The target is a bacterial D,D-heptose 1,7-bisphosphate phosphatase, modelled with this sequence: MLHELVKAVFLDKDGTLIRDEPYNVDPAKVVFEDDVFEGLRTLQGDGYRLVIISNQPGLAMGLFSQTELDALVHYFEDRFAENGIMLAGFYYCPHLPAAQDIACECRKPEPGMLLRAARELHIDLSKSWMIGDILNDVEAGNRAGCRTVLIDNGNETEWETGPYREPHYTTRYFLDATDYITAQTISSDDTTQLP

The starting binder is a nanobody (VHH) of 119 residues: QVQLVESGGGLVQPGGSLRLSCAASGFTFKDSDMYWVRQAPGKGPEWLSHMFGGIGTTKYTDSVKGRFTISRDNAKNTLYLQMNSLKPDDTAVYYCVALRSYRNLKLYWGQGTQVTVSS

Folding the sequences together gives this model.
């Protein structure tokens, strides 16, 4: 059985696709950022699978139930479909922040969710991207072997440096991020083109 | 330096009440999300109550909802947990926790205070 590897864009949810609302699972409070669906359609048209990667410690904290989180995932799938977009996966880390001796490999900035998605969806990480609005998203993507885009919308307040914490591109707007990604695809496919 | 110091624990009879305090320093208390977390011997941590920074919206886990009340006094940099109708199952070490970066999940923990509920 032969599986061709596909390219993907991994997407943070809160602060990247939607306005950040802490621990929210209520669909009525979901507000998509401007131009998100236009940018996602552009990526899909360029052959990218679209995968959400989200830290969800509220589940372990008891702030919402598994049923409520599942309903939110379904809501995202429906909203994407209504906008002409197939969401290829929704991966989340349900674990508490490490308190003492519990280690978690999936919570960003660990790359575990991206690595799992790559195995399950047959993704070539070296041809893939991570978009997020904080440096933990950038680190998770870089450690997984992706290229990365930071949406600098003010949500990153710490700016901790490190070997995996430099994005390949930084912008304020989602549409600029998706335009940059598609331009890199054209550039890598044509070694004779120069501006 | 961030410091969180819990107090007010002790031995109490079932049905009784206690008020825990958490004195905070080394950060902007009024802007920080605050939590009470408890850990019984041999069990994992249970996140009981959550108070958002700013206006102070609160949430509670089902096991304590209606019995426990989280509050804060920003002028005194102090977080409180009023515990009523205490049960033996509430016996645990209670920790005050501050979230300095909601998105990066940077947590600061107090030393804990013991609450024992027994007849």

The site on the target consists mostly of loops. It includes an acidic cluster (D12, D14, D20 and D133), a largely nonpolar surface (P22, Y23, P57, M61, L63, L96 and P97), and a mixed region where I134 and N136 lie near the acidic E156 and E158. The starting binder meets it chiefly through CDR3, with further contacts from CDR2 and the framework. Residues are numbered sequentially along each chain, not by an antibody scheme. All structures and binding outcomes described here are computed from models of the complex, and none has been measured. Each mutant is made from the running best, initially the starting binder, and compared with it.

Binding with L99A is predicted to improve. In the binder's CDR3, L99 only grazes the target's Y23, and the alanine makes no lasting contact. Elsewhere, the binder's L107 gains a contact with target L96, while its F52 and W109 lose theirs with target Y23 and A99, respectively. These shifts do not clearly explain the gain, although a smaller side chain may let the loop settle differently. L99A is carried forward.

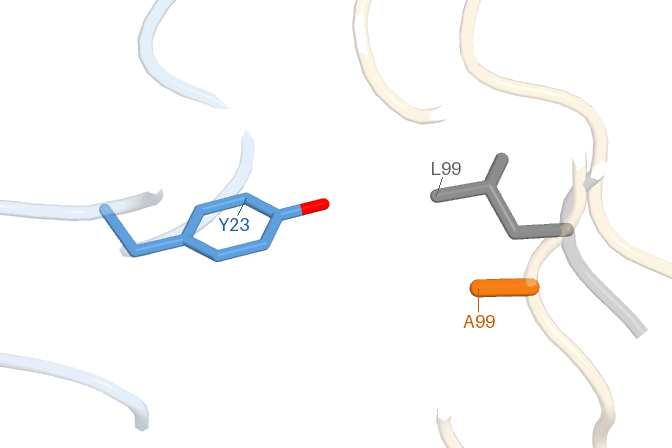
L99A near target Y23, with the old side chain in gray, the new one in orange and target residues in blue. Here and below, any dashes link polar atoms that lie close in one sampled model; the text goes by what most predictions agree on, which may be fewer bonds.

The N104G change greatly hurts predicted binding. The binder's N104, in CDR3, hydrogen bonds to the target's N136 and E156 and rests against E158. With glycine, the model finds no reliable placement for the binder. Glycine removes the side chain and makes the backbone more flexible, and either effect could unsettle the loop. The running best keeps N104.

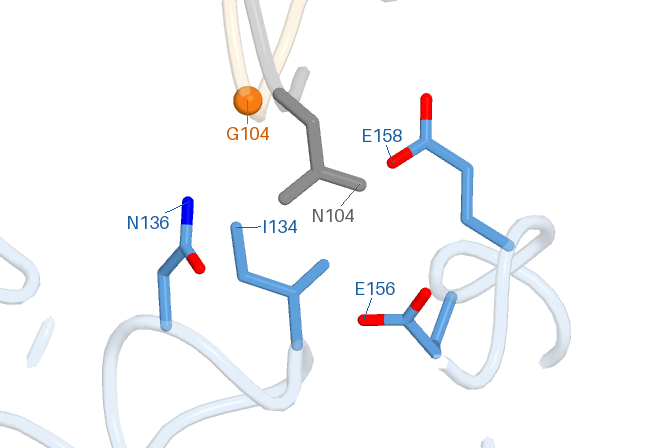
N104G with target I134, N136, E156 and E158.

Consider N104Y together with K106H, both in CDR3. Relative to the running best, the predicted affinity of this binder is raised. Tyrosine keeps a hydrogen bond to the target's E156 and loses the one to N136, but it lies across I134, N136, E156 and E158, and its backbone hydrogen bonds to target R107. At binder position 106, lysine's salt bridges to target E158 and E160 give way to a histidine that hydrogen bonds to E158 and sits against it. The binder's L105 also gains target M61, while its L107 loses target P97. A broad ring with a polar tip plausibly suits this mixed surface, but the gain cannot be assigned to either change alone. Both are carried forward.

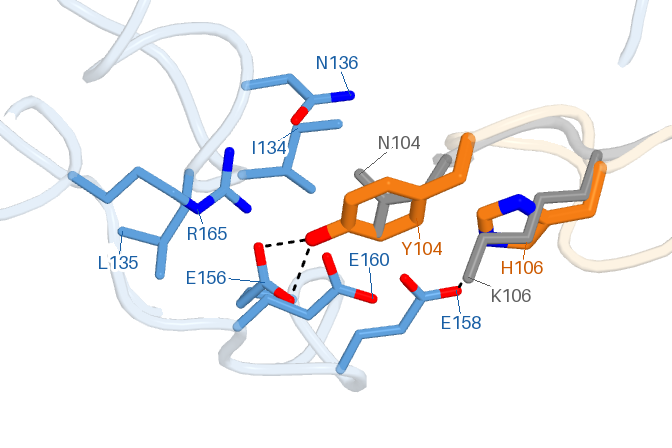
N104Y and K106H with nearby target residues, including I134, N136, E156, E158 and E160.

In simulations of the complex, the S101N mutant is predicted to bind more favorably than the running best. Serine and asparagine at this CDR3 position both hydrogen bond to the target's E158, so the contacts alone do not account for the difference. The longer amide may reach the carboxylate with better geometry. S101N joins the running best.

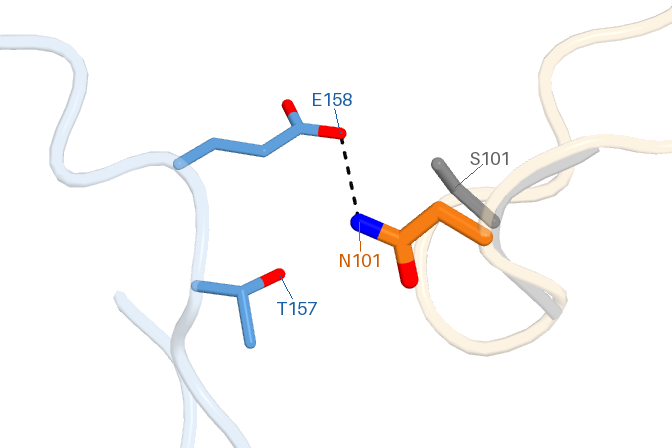
S101N with target T157 and E158.

Binding with Y104D is predicted to worsen sharply. In the running best, the binder's Y104 covers the target's I134, N136, E156 and E158, and hydrogen bonds to E156, R165 and the backbone of L135, while its own backbone bonds to target R107. Aspartate offers just a hydrogen bond to N136 and brings a negative charge close to E158. Lost packing and charge repulsion probably both contribute. Y104 stays.

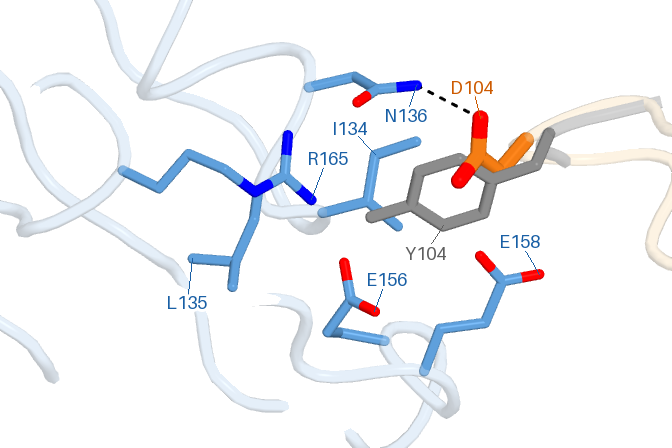
Y104D with target I134, L135, N136, E156, E158 and R165.

The L105I change severely hurts predicted binding. The binder's L105, in CDR3, nestles against the target's P57, M61 and P97, and isoleucine keeps the prolines but loses M61. That seems a small loss for so large an effect. The two side chains are equal in size and similarly hydrophobic, so shape is the likelier cause: isoleucine branches next to the backbone, which may disturb its fit or the conformation of the loop. Leucine is retained.

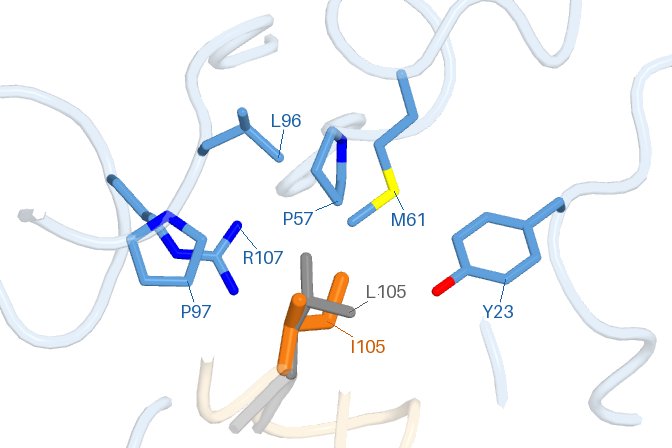
L105I with surrounding target residues, including P57, M61 and P97.

Consider Y35N, in CDR1. The computed affinity for the target is raised relative to the running best. The binder's Y35 presses against the target's M61, whereas asparagine scarcely reaches it. A lost contact does not itself explain an improvement, but the ring may have crowded this part of the interface. Y35N is carried forward.

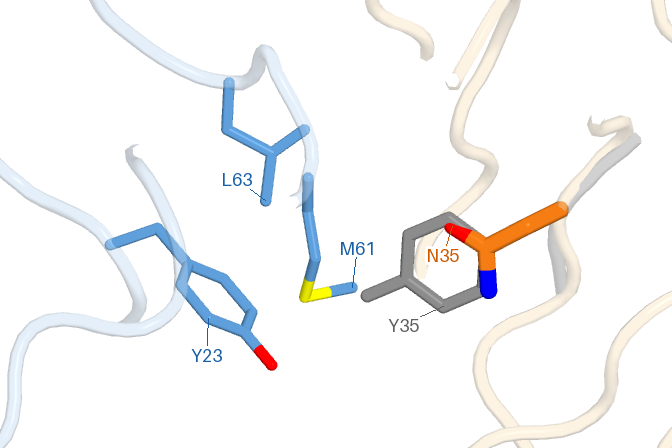
Y35N with target Y23, M61 and L63.

In simulations, the I55D mutant is predicted to bind about as favorably as the running best. Neither isoleucine nor aspartate at this CDR2 position makes a persistent contact with the target, which is probably why so different a side chain is tolerated. The change is not adopted.

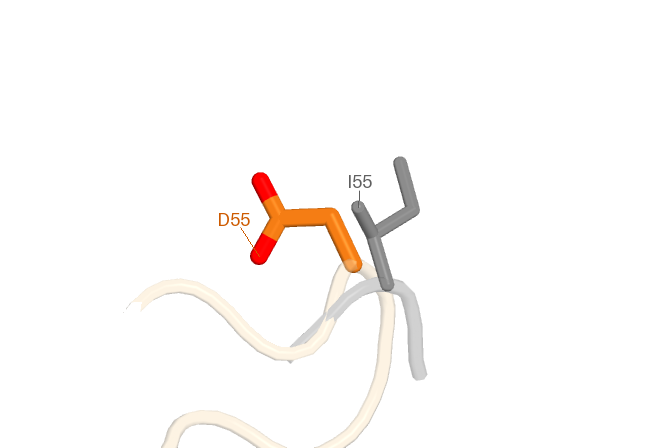
I55D, with no target residue close enough to be drawn.

Predicted binding with H106F holds. The binder's H106 both hydrogen bonds to the target's E158 and lies against it, and phenylalanine keeps only the packing. Meanwhile, the binder's R100 gains a salt bridge to E158, and its N101 gains a hydrogen bond to target T157. The histidine's hydrogen bond thus appears replaceable, perhaps because its neighbors compensate. The running best keeps H106.

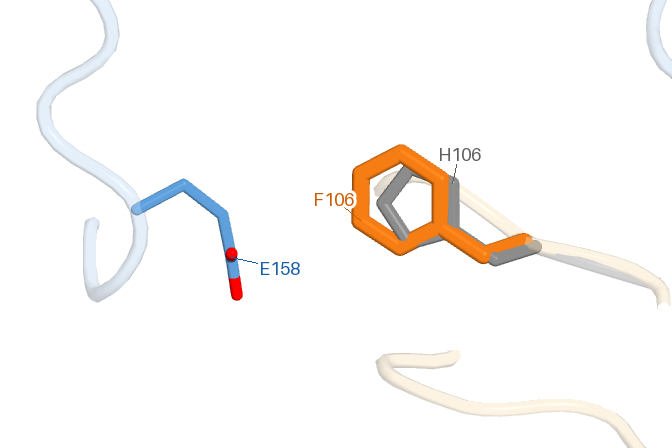
H106F with target E158.

The paired H50F and Y104T changes hurt predicted binding heavily. In CDR2, the binder's H50 touches the target's L63, and phenylalanine adds M61. Threonine at binder position 104 preserves the backbone hydrogen bond to target R107, and both contacts E158 and hydrogen bonds to it, but gives up I134, N136, E156 and R165. The binder's L105 also comes to rest on target R107. Losing the tyrosine is the more plausible cause, given the other mutants at that position, although H50F is not tested alone. Neither change is kept.

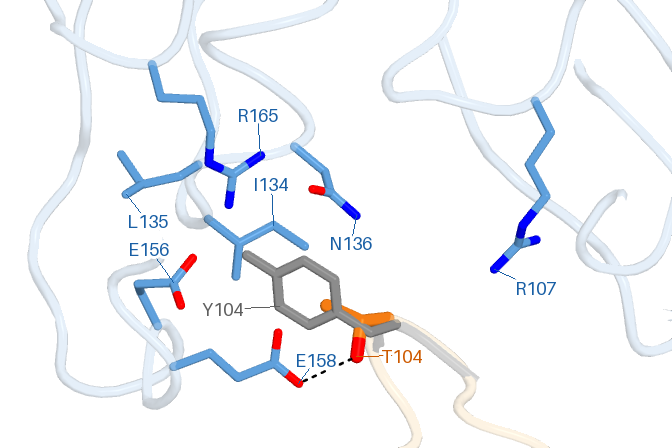
Y104T with nearby target residues, including R107, I134, N136, E156, E158 and R165.

Consider D33F, in CDR1. Relative to the running best, the predicted affinity is lowered. The binder's D33 makes only glancing contact with the target's Y23, while phenylalanine lies against Y23, M61 and L63. An aromatic ring would seem to suit these residues, so the new contacts do not explain the result. As suggested for binder position 35, there may be little room for bulk near target M61. D33 remains.

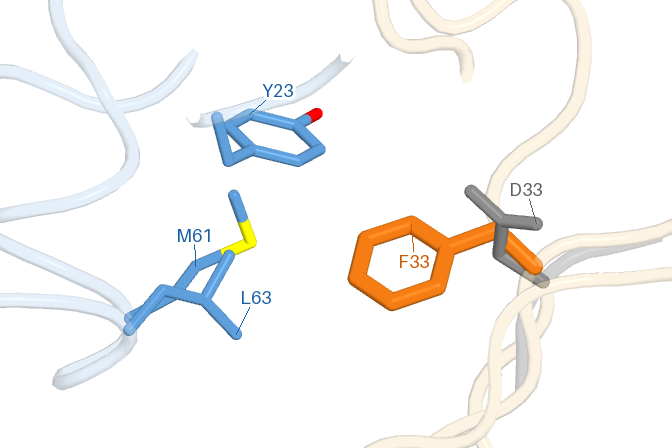
D33F with target Y23, M61 and L63.

In simulations, the L105T mutant is expected to bind far less favorably than the running best. The binder's L105 now rests on the target's P57 and P97, and with threonine no dependable binding arrangement emerges. Threonine branches next to the backbone, like isoleucine, and is also smaller and more polar, so it is probably a poor match for the proline rings. The change is discarded.

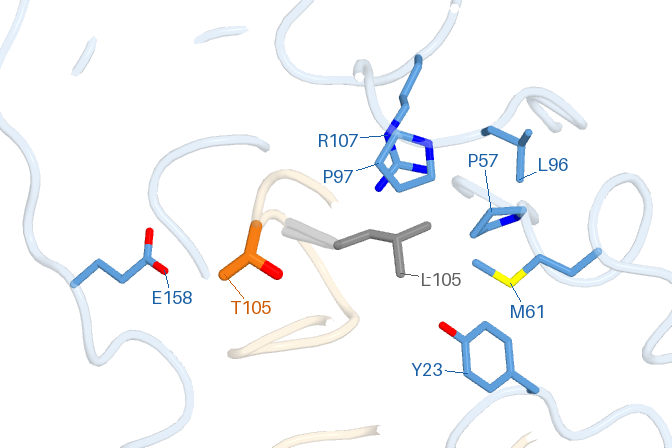
L105T with surrounding target residues, including P57, M61 and P97.

Binding with L105Y is predicted to worsen greatly. Leucine's contacts with the target's P57 and P97 again give way to a complex that cannot be modelled with confidence. Tyrosine may simply be too large. The poor results with smaller, larger and equally sized replacements suggest that this spot selects for leucine's particular shape. L105 stays.

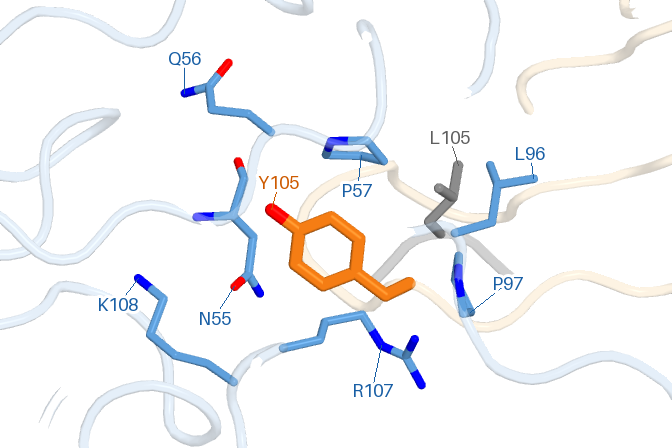
L105Y with surrounding target residues, including P57, P97 and R107.

The combined N101D and Y104N changes hurt predicted binding. At binder position 101, a hydrogen bond to the target's E158 is replaced by a negative charge close to that glutamate. Asparagine at 104 hydrogen bonds to target N136 and touches E158, but lacks the tyrosine's wider coverage. The binder's R103 also loses its salt bridges to target D12 and D133 and its hydrogen bond to the backbone of D14, instead contacting and hydrogen bonding to N155. Repulsion, reduced packing and this rearrangement could each contribute, and the mutant does not separate them. Neither change is adopted.

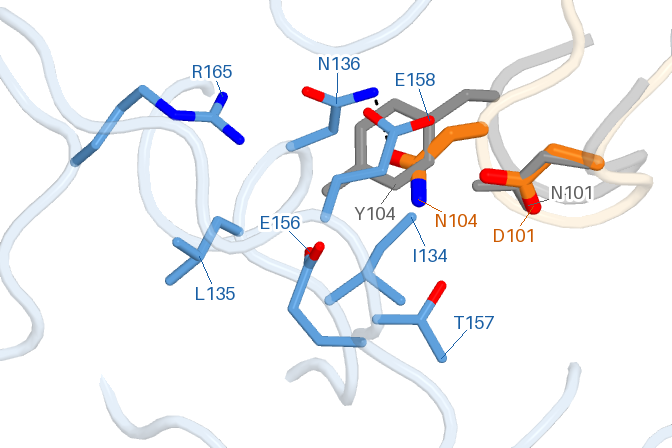
N101D and Y104N with nearby target residues, including I134, N136, E156, T157 and E158.

Consider Y104D together with L105E. The predicted affinity is lowered drastically relative to the running best. The binder loses the tyrosine that spans the target's I134, N136, E156 and E158 and the leucine that sits on P57 and P97, and the model no longer places it convincingly. Y104D is already very unfavorable alone, so the share due to L105E is unknown, although a carboxylate is an unlikely partner for two prolines. The running best is unchanged.

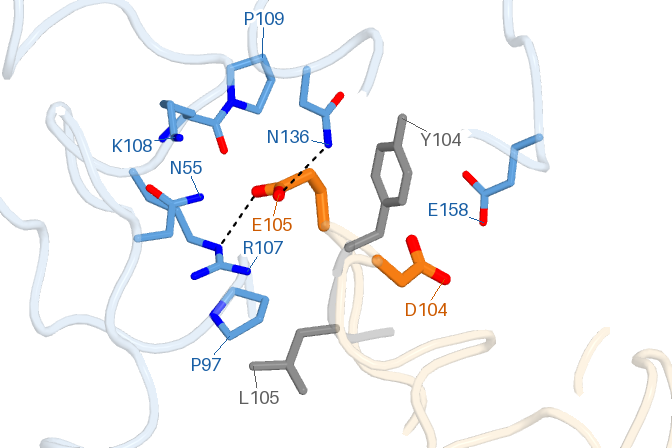
Y104D and L105E with nearby target residues, including P97, R107, N136 and E158.

In simulations, the R103K mutant is predicted to bind about as favorably as the running best. The binder's R103, in CDR3, forms salt bridges with the target's D12, D20 and D133, hydrogen bonds to the backbone of D14, and lies along D20 and I134. Lysine loses the bridge to D12 but keeps the other bridges and the hydrogen bond, and it lies along I134 and N155. A positive charge on a long side chain appears sufficient for this acidic cluster, though no uncharged residue is tried. R103 is retained.

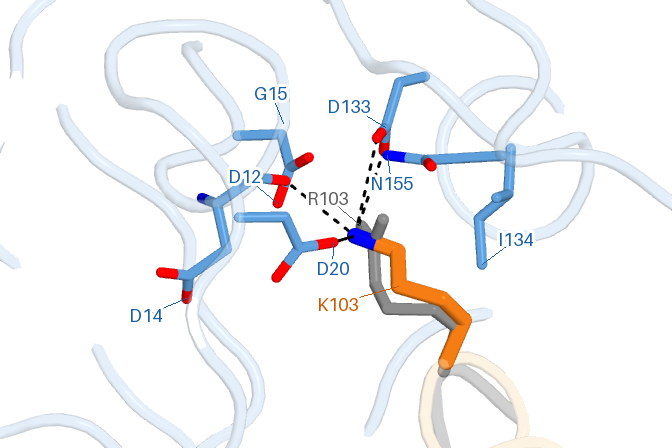
R103K with nearby target residues, including D12, D14, D20, D133, I134 and N155.

The best design overall carries Y35N, L99A, S101N, N104Y and K106H. It is predicted to bind far better than the starting binder, and its interface is modelled with confidence. Its sequence is: QVQLVESGGGLVQPGGSLRLSCAASGFTFKDSDMNWVRQAPGKGPEWLSHMFGGIGTTKYTDSVKGRFTISRDNAKNTLYLQMNSLKPDDTAVYYCVAARNYRYLHLYWGQGTQVTVSS

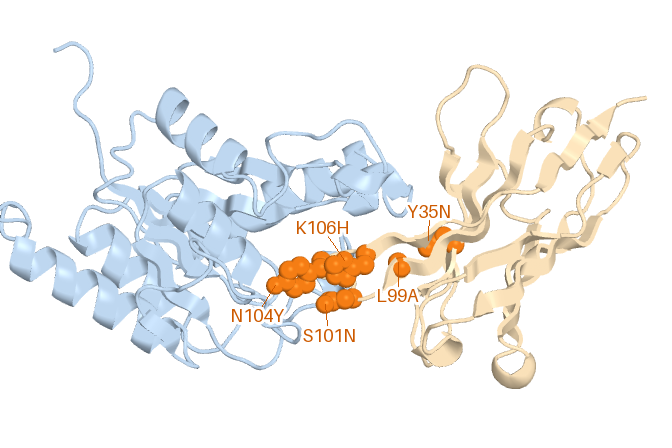
The whole final complex, with the target in pale blue, the binder in pale orange and side chains that differ from the start as orange spheres.

For this target, the predictions favor an interface carried by binder CDR3, especially positions 103 to 105. Position 103 is well served by arginine or lysine reaching the target's aspartates. Position 104 favors tyrosine, which spans target I134, N136, E156 and E158 and hydrogen bonds to E156 and R165. Position 105 favors leucine against target P57 and P97, over every alternative tried. Beside target E158, the models prefer the neutral hydrogen bond donor asparagine at binder position 101 and accept a histidine or phenylalanine ring at 106. The binder's W47, H50, F52, K59, Y102 and L107 supply further packing on the largely nonpolar surface, although their individual importance is not established.

The predictions argue against acidic side chains near target E158, small side chains at binder position 104, and departures from leucine's shape at 105. They also favor less bulk at binder positions 33, 35 and 99, where the smaller residue does better even though the larger one touches more of the target.